Antibody Fv variants against a Sphingomonas GFA family protein

The starting design is an antibody Fv modeled against a GFA family protein from Sphingomonas. All structures are computed, so every effect on binding is a prediction rather than a measurement.

Target: MTGGSCHCGTVRFTVPAPPVEVTECHCSICTKLGSLCCYYPPDQFAITQGEAELSIYQWGDRLLDFRFCSRCSAMIGWRIHPGLEEECYPGRVGAKVGVNARLIDGIDARTLPRRVIDGPPD

Starting design: VH: EVQLLESGGGLVQPGGSLRLSCAASGFNFSRFAMSWVRQAPGKGLEWVSAISGLSIKIYYADSVKGRFTISRDNSKNTLYLQMNSLRAEDTAVYYCAKLLNFSGTPTFWGQGTLVTVSS VL: DIVMTQSPDSLAVSLGERATINCKSSQSLYNDWLELNLLAWYQQKPGQPPKLLIYWASNRESGVPDRFSGSGSGTDFTLTISSLQAEDVAVYYCQQGLKKPYTFGQGTKVEIK

Residues are numbered sequentially along each chain, not by an antibody convention. Heavy-chain CDR-H2 meets the target's G60–R62 loop, and CDR-H3 lies against target L63, I80, C88 and P90. Light-chain CDR-L1 follows the target's C-terminal stretch from R115 to P121, with W33 also reaching target W78 and K96.

1. Heavy-chain F32L/L54N is combined with light-chain D32G. F32 rests on target E87, L54 on D61 and R62, and D32 on I117, with a backbone hydrogen bond to R115. Predicted binding is essentially unchanged. L32 still meets E87, N54 hydrogen-bonds to the G60 backbone, and G32 keeps the R115 bond but gives up I117. The starting design stays.

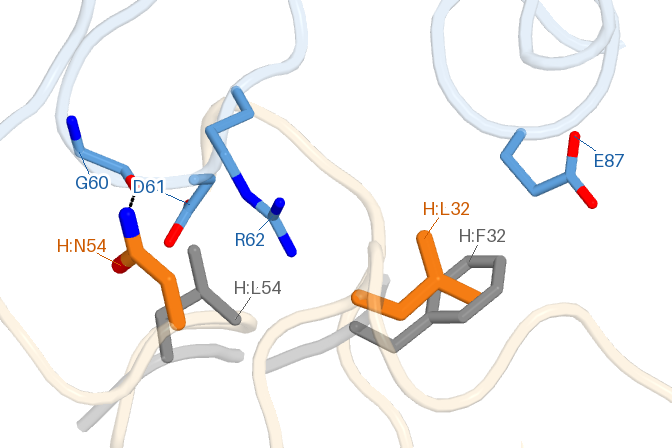
Heavy-chain F32L/L54N near target G60, D61, R62 and E87, with old side chains gray, new ones orange and target residues blue. Dashes in these pictures mark polar contacts in a single prediction; a bond that most other predictions lack is treated as absent in the text.

2. Heavy-chain Y59M and light-chain D32N replace a tyrosine that grazes target D122 and the aspartate beside R115 and I117. The calculation disfavors this variant. Both positions keep their contacts, but light-chain K100 loses its salt bridge to target D122, a possible cause.

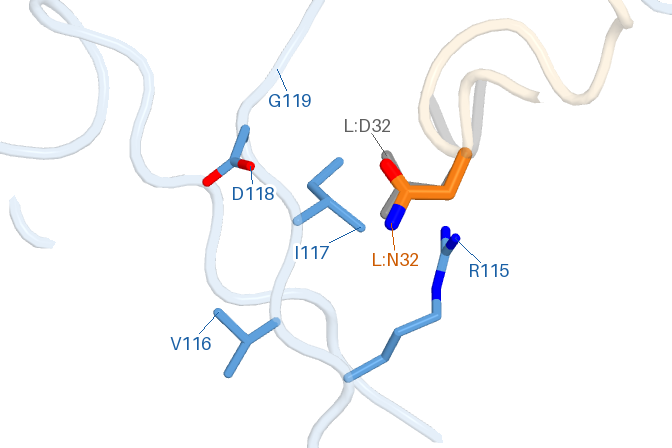
Light-chain D32N beside target R115–G119.

3. In heavy-chain S52L/G53K/F102Y, the original S52 and G53 hydrogen-bond to target D61, while F102 sits against L63, I80 and C88. The variant is expected to be a weaker binder. K53 bonds to the D61 backbone, but L52 cannot replace the serine's bond, and Y102 trades I80 for P120 and P121. The added hydroxyl may suit that nonpolar patch poorly.

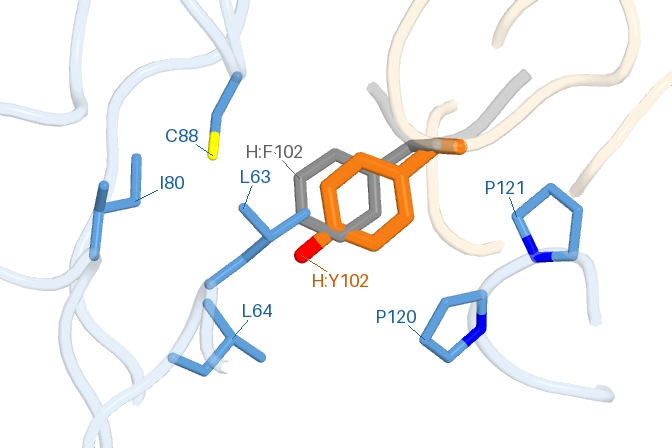
Heavy-chain F102Y among target L63, L64, I80, C88, P120 and P121.

4. Light-chain N31T/L34E alters two residues lying against target P121, with L34 also touching Y89. This is predicted to diminish binding sharply. No reliable binding arrangement emerges, so the new contacts are unknown. Placing a carboxylate against these rings is plausibly costly.

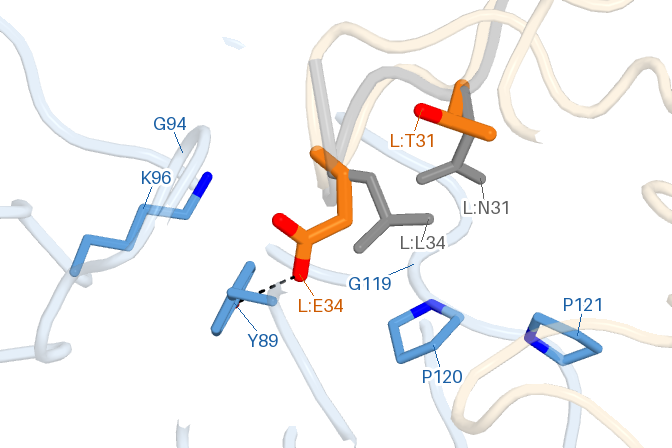
Light-chain N31T/L34E with target Y89, G94, K96 and G119–P121.

5. Heavy-chain N101P changes a CDR-H3 residue touching target L63 and C88. It is computed to be favorable and becomes the best design so far. P101 keeps both contacts and adds E87, while heavy-chain R31 gains a hydrogen bond to target H81 but approaches the like-charged R62. Some CDR-H2 contacts are lost. Proline may stiffen the loop and fit this largely nonpolar surface better than an amide.

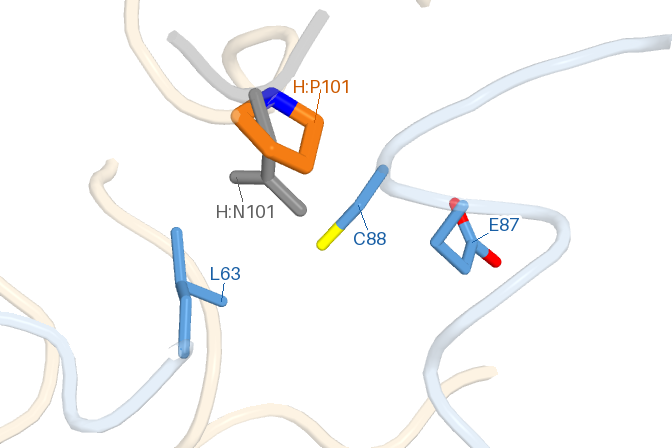
Heavy-chain N101P against target L63, E87 and C88.

6. Next comes heavy-chain R31Y/L100R. R31 contacts target R62, H81 and L84, whereas L100 only brushes E87. The variant is expected to be a stronger binder, and both changes carry forward. Y31 preserves the packing and the H81 hydrogen bond without putting a positive charge beside R62. That relief is a likely reason, although R100, at the fringe of E87 and P90, may also contribute.

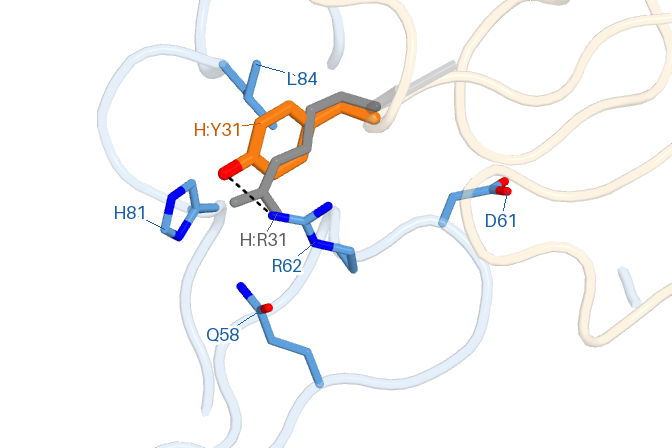
Heavy-chain R31Y near target Q58, D61, R62, H81 and L84.

7. Heavy-chain S52R lengthens a residue now only loosely touching target G60 and D61. The calculation finds little difference, and the change is not kept. R52 forms a salt bridge with D61, but heavy-chain L54 loses a backbone hydrogen bond to target G60, perhaps cancelling the gain.

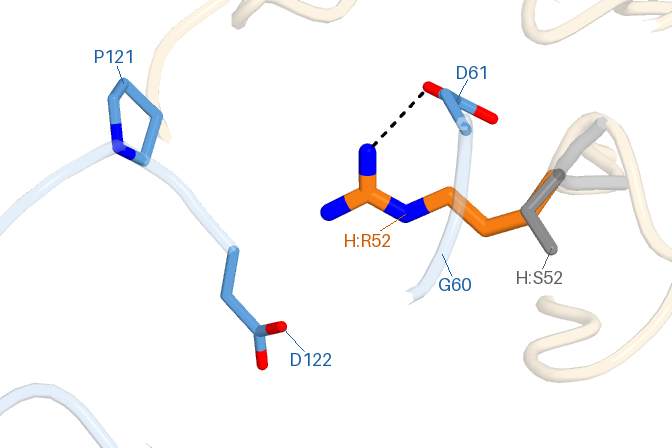
Heavy-chain S52R with target G60, D61, P121 and D122.

8. Heavy-chain F32L/L54W accompanies light-chain D32E. F32 touches target E87, L54 meets G60 and R62, and D32 runs along R115–G119, close to the like-charged D118. The combination is predicted to boost binding and becomes the best design so far. L32 retains E87, W54 spreads over D61 and R62, and E32 keeps R115 and I117 without the close approach to D118. Broader packing and less repulsion could both help, but their effects cannot be separated.

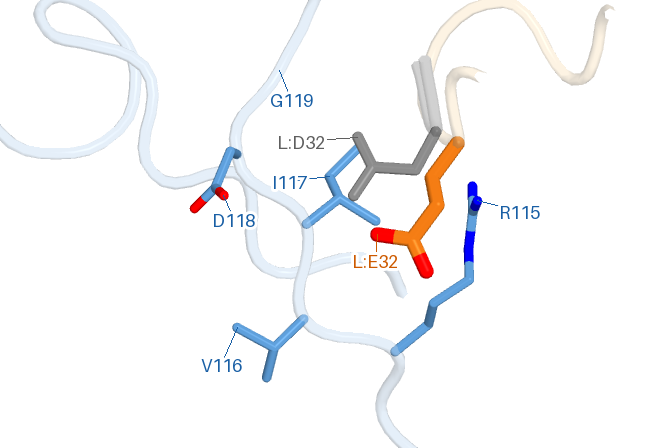
Light-chain D32E alongside target R115–G119.

9. Heavy-chain R100S is joined by light-chain E35M/L38F. R100 skims target E87 and P90, E35 forms a salt bridge with R115, and L38 leans on P121. The result is inferior by the score. F38 still reaches P121, but S100 and M35 make no consistent contact. The missing salt bridge is a likely cost.

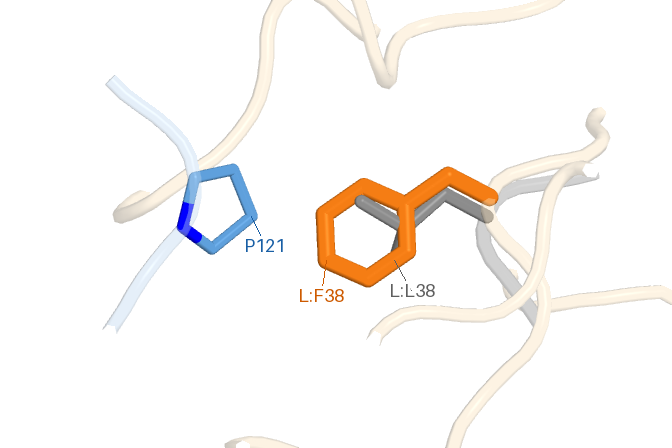
Light-chain L38F next to target P121.

10. Light-chain N31V/L98F replaces two neighbors of target P121, of which N31 also hydrogen-bonds to the G119 backbone. The pair is computed to be unfavorable. Neither new residue holds a steady contact, and light-chain L38 leaves P121 too. Valine's side chain cannot hydrogen-bond, which may loosen the grip on this tail.

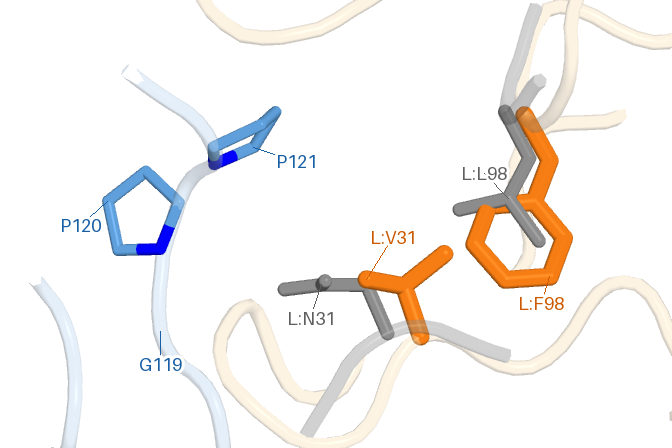
Light-chain N31V/L98F near target G119, P120 and P121.

11. Light-chain L98P changes the CDR-L3 leucine resting on target P121. Predicted binding stays about level, and L98 is retained. P98 only grazes P121 and D122, suggesting that close packing from this position is dispensable.

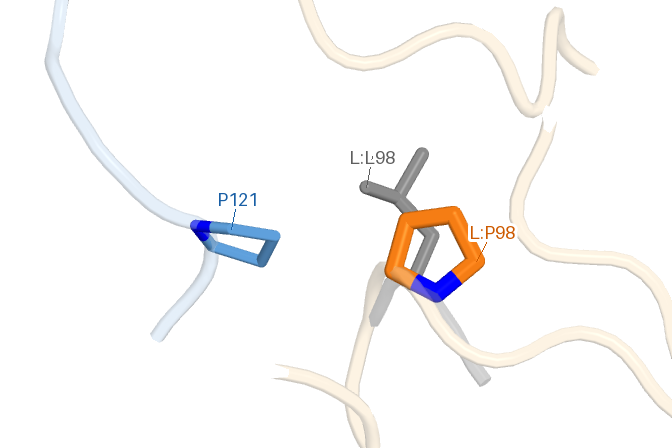
Light-chain L98P beside target P121.

12. Heavy-chain R100K comes with light-chain N31H/L34W. R100 lies at the edge of target E87 and P90, N31 bonds to G119, and both N31 and L34 touch P121. The calculation strongly disfavors the variant. K100 remains peripheral, H31 lacks the G119 bond, and W34 meets Y89 instead of P121. Light-chain L38 also loses P121, so the larger rings may disrupt the fit around that proline.

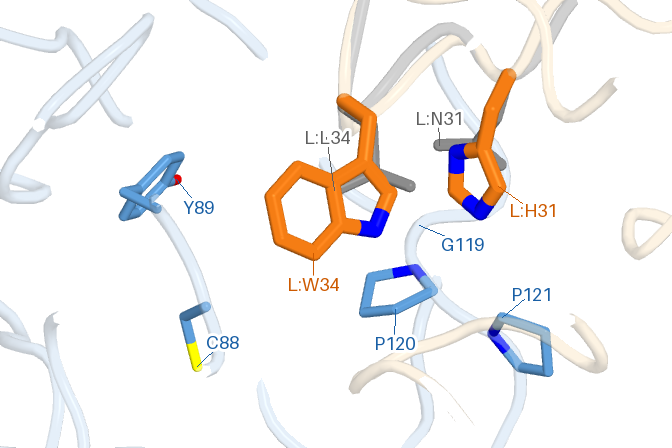
Light-chain N31H/L34W with target C88, Y89 and G119–P121.

13. Heavy-chain G53E and light-chain L98R put charges where glycine barely meets target D61 and leucine contacts P121. A much weaker binder is expected. E53 presses against the like-charged D61, and R98 hardly reaches P121. Since variant 11 tolerates reduced packing at 98, acid–acid repulsion is the likelier cause, though the arginine may add its own penalty.

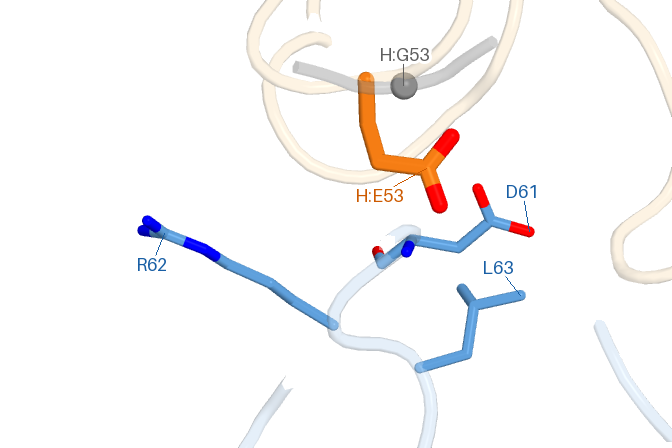
Heavy-chain G53E near target D61, R62 and L63.

14. Heavy-chain F27Y is paired with light-chain L38Y/L98F. F27 brushes target E87, and both leucines touch P121. The variant is inferior by the score. The new residues keep those contacts, but light-chain L34 shifts from target P121 to Y89, and W33 loses target L64. The extra bulk may crowd CDR-L1.

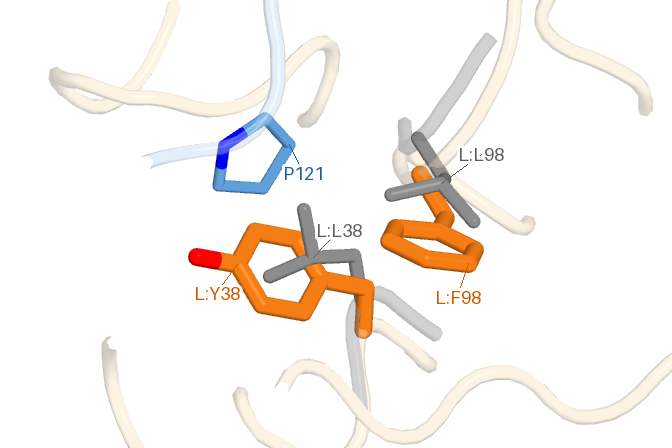
Light-chain L38Y/L98F around target P121.

15. Heavy-chain Y31R/P101L is combined with light-chain N31Y. Y31 covers target R62, H81 and L84, P101 meets E87 and C88, and N31 holds G119 and P121. Predicted binding is greatly diminished. L101 packs much as proline does, but R31 lacks the H81 hydrogen bond. Light-chain Y31 loses the G119 bond, while L34 and L38 both leave P121. Losses on both chains probably add up.

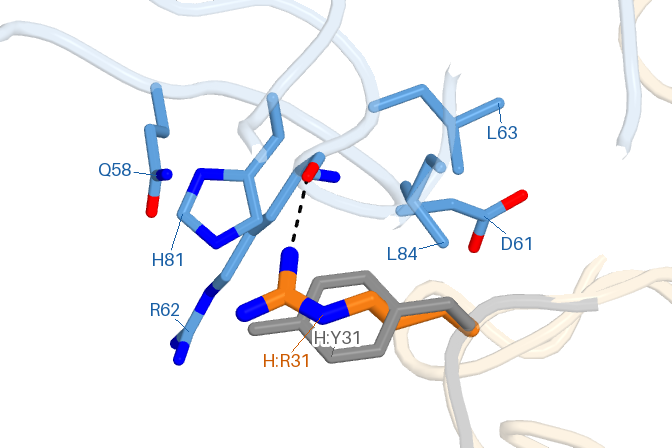
Heavy-chain Y31R among target Q58, D61, R62, L63, H81 and L84.

The best design overall is variant 8, carrying heavy-chain R31Y/F32L/L54W/L100R/N101P and light-chain D32E. Its modeled interface is confident, and it is expected to be a far stronger binder than the start.

Final design: VH: EVQLLESGGGLVQPGGSLRLSCAASGFNFSYLAMSWVRQAPGKGLEWVSAISGWSIKIYYADSVKGRFTISRDNSKNTLYLQMNSLRAEDTAVYYCAKLRPFSGTPTFWGQGTLVTVSS VL: DIVMTQSPDSLAVSLGERATINCKSSQSLYNEWLELNLLAWYQQKPGQPPKLLIYWASNRESGVPDRFSGSGSGTDFTLTISSLQAEDVAVYYCQQGLKKPYTFGQGTKVEIK

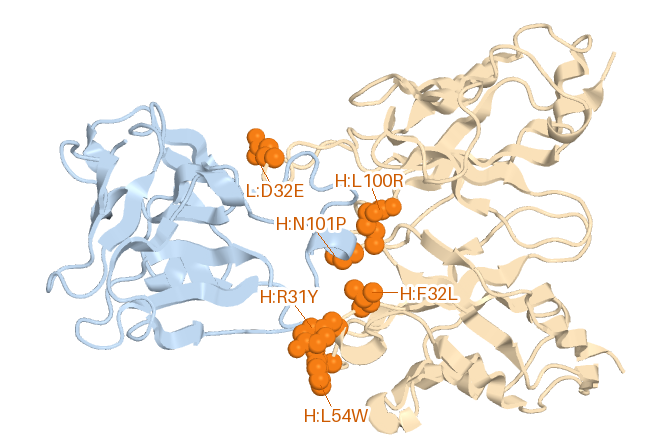
The final complex, with the target pale blue, the binder pale orange and side chains that differ from the start as orange spheres.

On the heavy chain, the predictions favor proline at 101 against target E87 and C88, beside F102 on the nonpolar L63, L64 and I80 patch. The best design also uses uncharged aromatics, Y31 and W54, on the surface around target R62, although neither is tested alone. Heavy-chain K57 and K98 complement target D122 and E87.

On the light chain, the predictions favor keeping W33 against target W78 and I117, an acid at 35 for R115, and N31 bonded to the G119 backbone, with leucines at 34 and 38 around P121. Every variant replacing N31, L34 or L38 is disfavored, though always alongside other changes. The calculations argue against bulky rings or charge crowding target P121, and against like charges near D61, R62 or D118. An added salt bridge, as at heavy-chain 52, need not improve predicted binding.